# Reading an antibody interface with CutA

The target is the divalent-cation tolerance protein CutA from a Marinimicrobia bacterium: MTIVSYILLQSTTDSLSIAKNLSKKLVDKKLSPCVHIIHSPNTYYKWEGETISTKEYIILIKTNNLNKEKIISLLNKEHNYNNPEILSRSFTIESKDYIKWFDKELNE

The starting binder is an antibody Fv: VH: QVKLQQSGAEFVKAGASVKLSCKTSGYNFIRRQMHWVKQSPGQGLEWIGEIVVVQDITNYNQKFKGKATLTVDKSSSTAYMHLNSLTSEDSAVYYCTSRDRHRYSWGQGTTVTVSS VL: DIELTQSPLSLPVSLGDQASISCTSSQSHLYENENTDVHWYLQKPGQSPKLLIYTVSHRASGVPDRFSGSGSGTDFTLKISRVEAADLGIYFCSQRVEDLTTFGGGTKLEIK

The site spans a helix bearing Ser17, Ile18 and Asn21, strands bearing Tyr45, Trp47 and Glu56, and loops around Asp14, Pro41 and Tyr81. Binder residues are marked VH or VL and numbered sequentially along each chain; unmarked residues are the target's. Each design modifies the best so far, the incumbent, and is compared with it. All structures and effects here are a model's predictions, plausible but unverified by experiment.

## The strands and the helix

VH His102, in CDR-H3, hydrogen-bonds to Tyr45 and lies against Trp47, Ile52 and Thr54. VL Arg96 bonds to Asp14's backbone. Are VH H102S and VL R96K together neutral for binding?

Result: No, they are predicted to be highly detrimental. The model finds no dependable arrangement of the complex. Serine probably cannot fill the ring's space, though either change could be responsible.

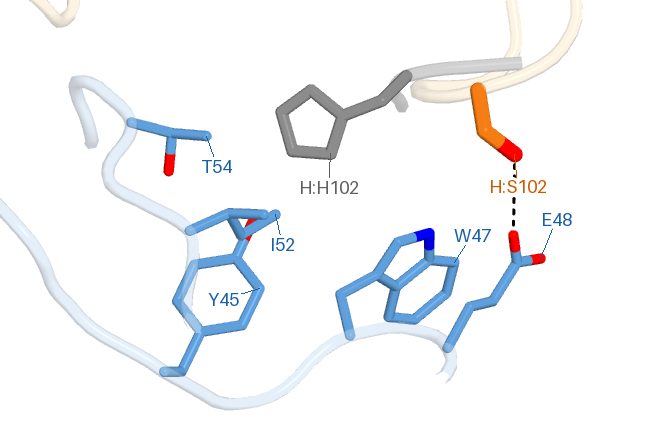
VH H102S near Tyr45, Trp47, Ile52 and Thr54, with the old side chain gray, the new one orange and target residues blue. Here and below, any dashes link polar atoms that lie close in one sampled model; the text counts only contacts that most of the models share.

In CDR-H2, VH Gln55 hydrogen-bonds to Asn21 and Glu78's backbone, while VH Ile57 rests on Ser17 and Asn21. Do VH Q55E and I57V leave binding unchanged?

Result: No, predicted binding goes down. Glutamate pairs with Lys25 but loses both hydrogen bonds and sits near Glu78, which probably repels it. Valine only grazes Asn21.

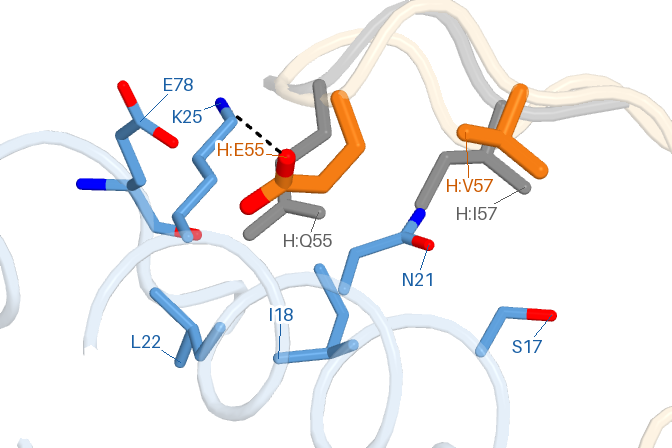
VH Q55E and I57V beside Ser17, Asn21, Lys25 and Glu78.

## CDR-H3 and its neighbours

VH Asp100 scarcely reaches Trp47 and Asn82. Does VH D100Y reduce affinity?

Result: No, it raises predicted affinity, and this design becomes the incumbent. Tyrosine packs against Trp47, Tyr81 and Asn82 and bonds to Asn82's backbone. A large ring with a polar tip seems to suit this aromatic patch and its polar rim.

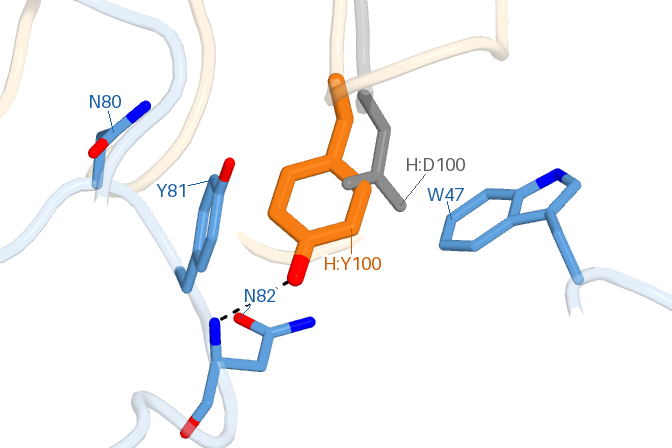
VH D100Y among Trp47, Asn80, Tyr81 and Asn82.

VH Arg99 forms a salt bridge with Asp14, and VL Thr55 brushes Ser53 and Thr54. Do VH R99N and VL T55S affect binding?

Result: They seem to: modelled binding weakens. VL Ser55 remains peripheral, while VH Asn99 makes no lasting contact. The lost charge pair is the likelier cause.

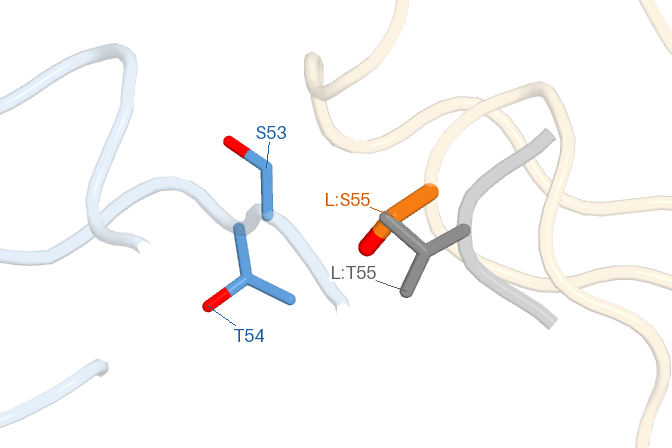
VL T55S beside Ser53 and Thr54.

Next to VH Tyr100 on its aromatic patch, VH Arg101 bonds to Tyr45, packs on Trp47 and Tyr81, and pairs with Glu56. What do VH Y100F and R101L do to complex formation?

Result: It is predicted to be strongly disfavoured. Phenylalanine keeps only Trp47, and leucine touches Trp47 and Ile52. Both positions lose their polar bonds, which hydrophobic contact apparently cannot replace.

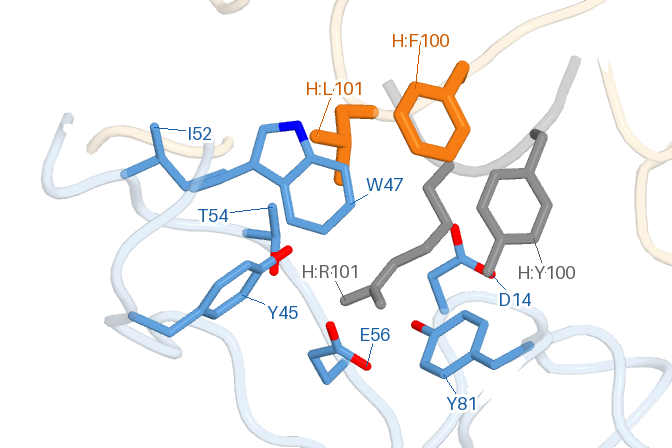
VH Y100F and R101L near Tyr45, Trp47, Glu56 and Tyr81.

How do VH I57H and R99I, replacing the contact with Ser17 and Asn21 and the bridge to Asp14, alter recognition?

Result: Predicted recognition worsens sharply. Histidine retains only Asn21, and VH Ile99 finds no stable partner. VH Tyr100 also loses its bond to Asn82, suggesting a disturbance that spreads along the loop.

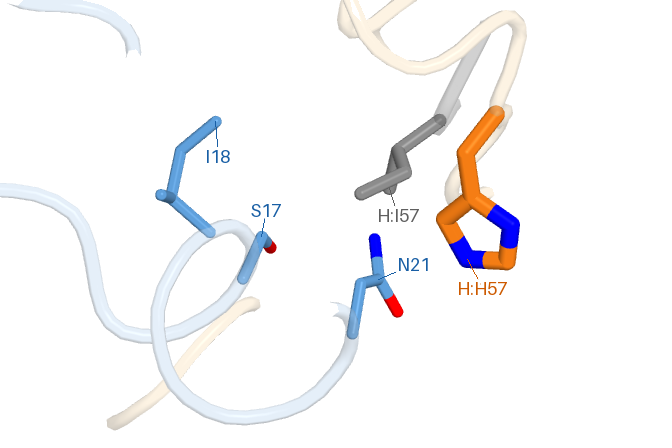
VH I57H beside Ser17, Ile18 and Asn21.

Take VH Ile57 on the helix again, with VH Arg101 reaching Tyr45 and Glu56. Are VH I57L and R101I neutral?

Result: No, the prediction is detrimental. Leucine preserves the helix contacts. VH Ile101 still packs on Trp47 and Tyr81 but can make neither the hydrogen bond nor the salt bridge, which probably explains the loss.

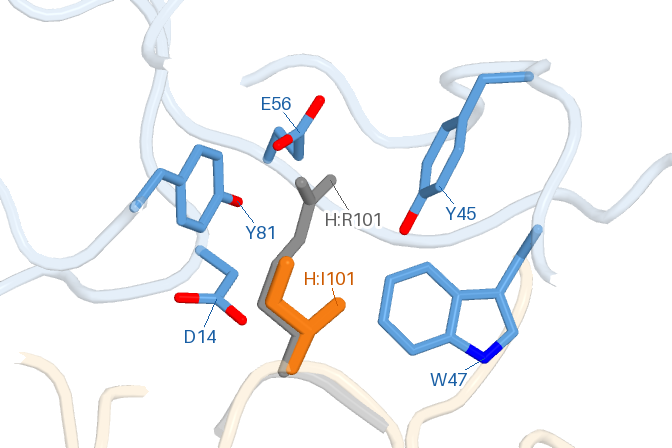
VH R101I near Tyr45, Trp47, Glu56 and Tyr81.

Does VH R99M alone, replacing Asp14's partner with a long uncharged side chain, leave binding unchanged?

Result: No, computed binding falls steeply. Methionine hardly meets Asp14, and VL Glu34 loses its bridge to Lys55. This isolates VH position 99: length without positive charge appears insufficient, consistent with the asparagine and isoleucine designs.

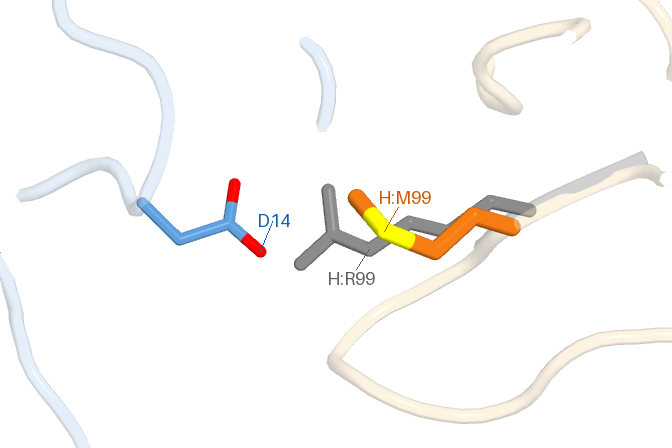
VH R99M beside Asp14.

## The loops flanking CDR-H3

VL Glu34, in CDR-L1, touches Pro41 and pairs with Lys55; VH Ile57 lies on Ser17 and Asn21. Do VL E34Y and VH I57V reduce affinity?

Result: No, predicted affinity stays about the same, and the incumbent stands. Tyrosine keeps Pro41 without the salt bridge, and valine only skims the helix. Both positions seem tolerant, unless their effects cancel.

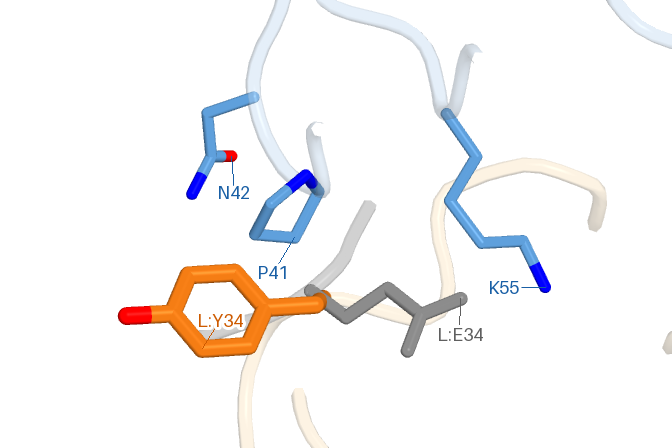
VL E34Y near Pro41, Asn42 and Lys55.

VH Arg31, in CDR-H1, bonds to the backbones of Asn76, Lys77 and His79, while VH Val52 touches Ile18. Do VH R31M and V52Y affect binding?

Result: They appear to: predicted binding weakens. Methionine moves to Tyr81 and Asn82, unable to donate arginine's hydrogen bonds at the helix end. Tyrosine keeps Ile18 and bonds to Ser15, but VH Gln55 loses Asn21, perhaps through crowding. Either change could carry the cost.

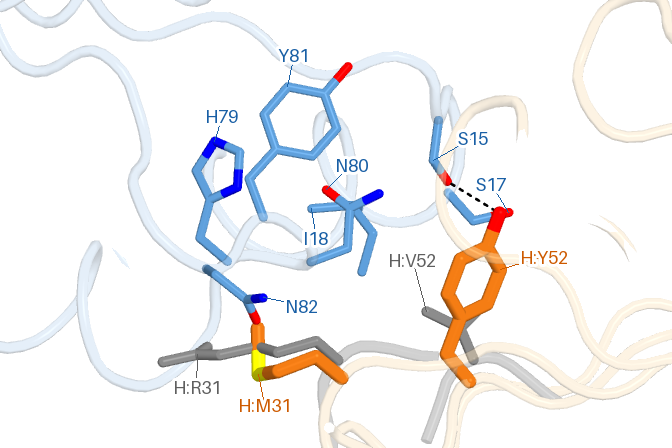
VH R31M and V52Y near Ser15, Ile18, His79, Tyr81 and Asn82.

VH Arg103 packs on Trp47 and pairs with Glu48. VL Asn35 bonds to Pro41's backbone, Asn42 and Ser53. What follows for complex formation from VH R103S and VL N35S?

Result: It is predicted to be favoured, and both changes enter the incumbent. VL Ser35 keeps those partners and adds a second bond to Pro41's backbone, suggesting a close fit for a small hydroxyl. VH Ser103 nearly leaves the interface, so the Glu48 bridge looks dispensable. Neither change can take sole credit.

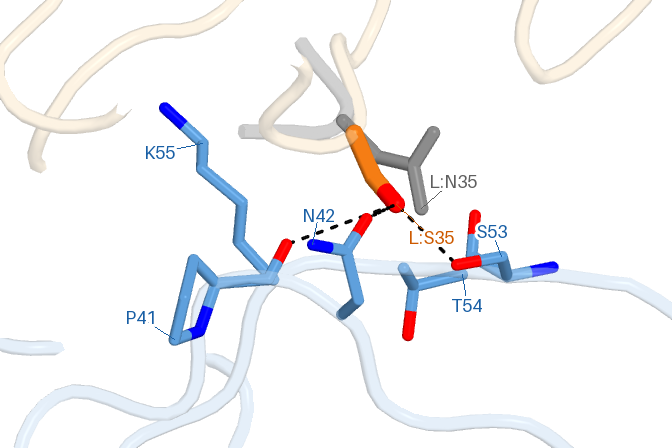
VL N35S among Pro41, Asn42, Ser53 and Thr54.

VH Val52 rests on Ile18, and VL Leu30 just reaches His39. How do VH V52I and VL L30F alter recognition?

Result: Modelled recognition improves, and both are carried forward. Isoleucine stays on Ile18, and nearby VH Val54 gains His79; phenylalanine has no persistent contact. An extra carbon may fill space against the helix, but the contacts do not settle the cause.

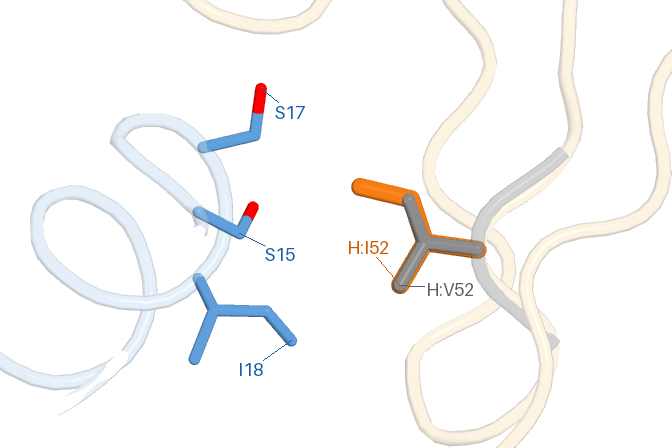
VH V52I beside Ser15, Ser17 and Ile18.

VH Ile52 now covers Ile18, with VH Gln55 bonded to Asn21 and Glu78's backbone. Are VH I52V and Q55E neutral?

Result: No, they are expected to be detrimental. Valine still touches Ile18. Glutamate keeps Asn21 and gains Lys25, but loses the backbone bond and again approaches Glu78's negative charge. Both VH Glu55 designs suggest that a neutral amide fits better, though neither isolates it.

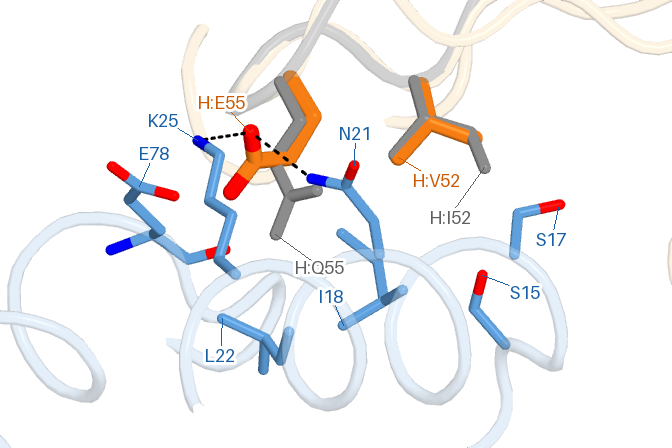
VH I52V and Q55E near Ile18, Asn21, Lys25 and Glu78.

## CDR-H3 and CDR-L1 along the strands

VH Tyr100 spans Trp47, Tyr81 and Asn82, while VL Ser35 bonds to Pro41, Asn42 and Ser53. Do VH Y100H and VL S35T leave binding unchanged?

Result: No, predicted binding drops. Histidine bonds to Asn82 and Asn80's backbone but loses Trp47, and VH Arg101 loses Glu56. Threonine gives up the bond to Ser53's backbone. The smaller ring and the added methyl may both fit less well.

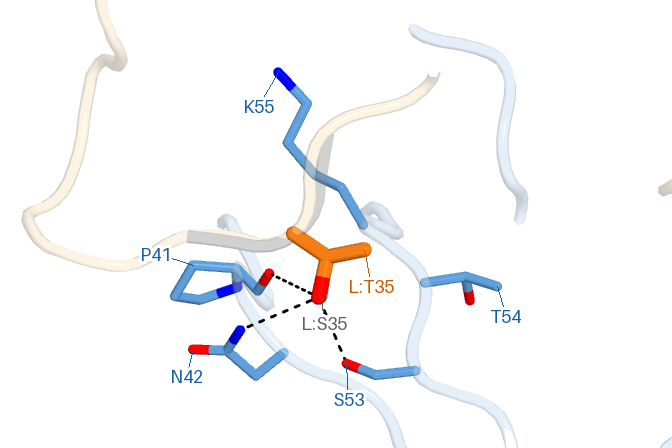
VL S35T beside Pro41, Asn42, Ser53 and Thr54.

Now pair VL S35T, in that same polar network, with VH R101V, which replaces the partner of Tyr45 and Glu56. Does this reduce affinity?

Result: Yes, predicted affinity is lower. Valine retains only Trp47 and Tyr81, and threonine again misses Ser53's backbone. As with leucine and isoleucine, a nonpolar VH position 101 probably leaves too much undone.

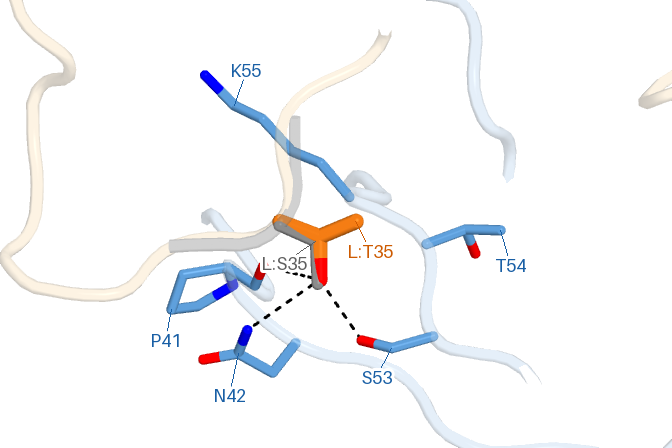
VL S35T with Pro41, Asn42, Ser53, Thr54 and Lys55.

Does VH Y100D alone, removing the ring from Trp47, Tyr81 and Asn82, affect binding?

Result: It seems to: computed binding weakens. Aspartate makes only glancing contact, and VH Arg31 loses Lys77 and Asn80. The reversal supports tyrosine's own contribution, perhaps including steadying its neighbours.

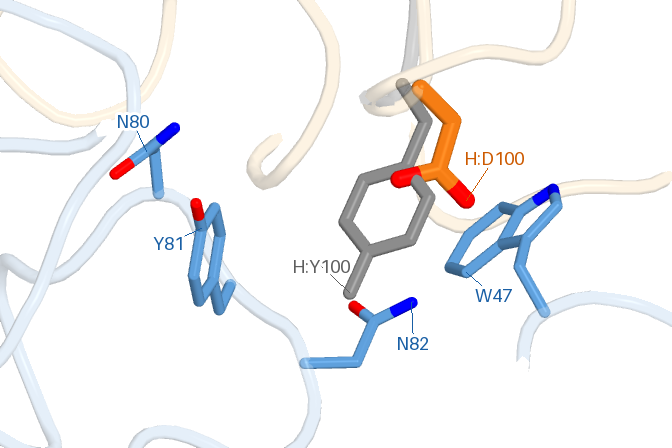
VH Y100D near Trp47, Asn80, Tyr81 and Asn82.

VH Tyr100 and VH Arg101 share Trp47 and Tyr81, with polar bonds to Asn82, Tyr45 and Glu56. What do VH Y100L and R101Y mean for complex formation?

Result: It is predicted to be heavily disfavoured. Leucine makes no sustained contact, and the new tyrosine touches only Trp47. A ring one position along apparently replaces neither the original ring nor arginine's charge.

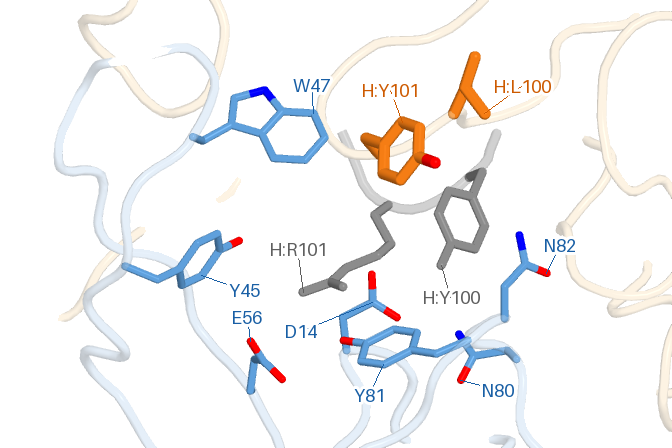
VH Y100L and R101Y near Tyr45, Trp47, Glu56, Tyr81 and Asn82.

VH His102 bonds to Tyr45 and covers Trp47, Ile52 and Thr54; VL Ser35 links Pro41, Asn42 and Ser53. How do VH H102P and VL S35N alter recognition?

Result: Predicted recognition worsens greatly. Proline keeps only Trp47, and asparagine merely grazes Lys55. Since asparagine made several bonds here earlier, proline distorting CDR-H3 is the likelier cause.

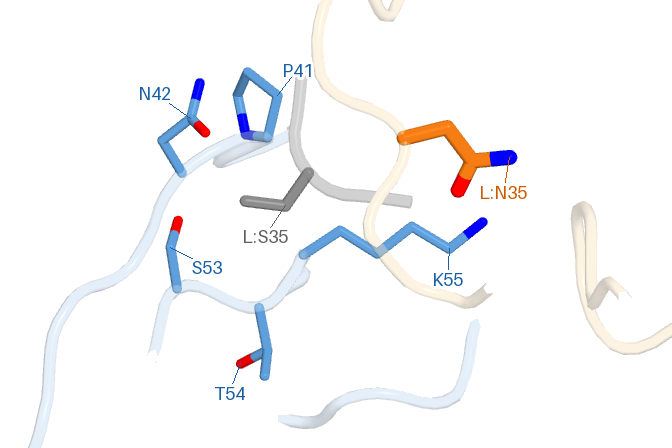
VL S35N near Pro41, Asn42, Ser53 and Lys55.

## The whole interface

The best design carries VH V52I, D100Y and R103S with VL L30F and N35S. Its interface is confidently modelled, and it is predicted to bind far better than the start.

Its sequence is: VH: QVKLQQSGAEFVKAGASVKLSCKTSGYNFIRRQMHWVKQSPGQGLEWIGEIIVVQDITNYNQKFKGKATLTVDKSSSTAYMHLNSLTSEDSAVYYCTSRYRHSYSWGQGTTVTVSS VL: DIELTQSPLSLPVSLGDQASISCTSSQSHFYENESTDVHWYLQKPGQSPKLLIYTVSHRASGVPDRFSGSGSGTDFTLKISRVEAADLGIYFCSQRVEDLTTFGGGTKLEIK

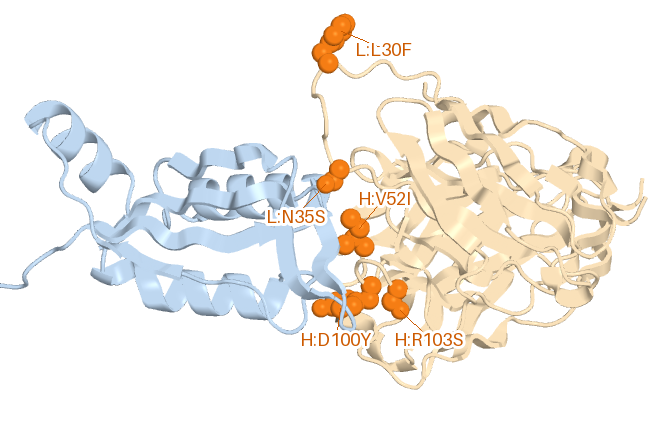
The final complex, with the target pale blue, the binder pale orange and side chains that differ from the start as orange spheres.

What does CutA want? The predictions favor a CDR-H3 combining packing with polar bonds: VH Arg99 for Asp14, VH Tyr100 across Trp47, Tyr81 and Asn82, VH Arg101 for Tyr45 and Glu56, and VH His102 against the strands. Single changes establish the first two preferences; the others rest on pairs.

Around this core, they favor VH Arg31 donating to backbone carbonyls, a medium aliphatic VH Ile52 on Ile18, neutral VH Gln55 near Glu78, and a small VL Ser35 between Pro41 and Ser53. VL Arg96 and VL Asp99 also bond to the Asp14–Ser17 stretch, although their separate worth is untested.

The salt bridges from VH Arg103 and VL Glu34 appear expendable. The predictions argue against uncharged residues at VH 99 or 101, a negative charge beside Glu78, and giving up either ring at VH 100 or 102.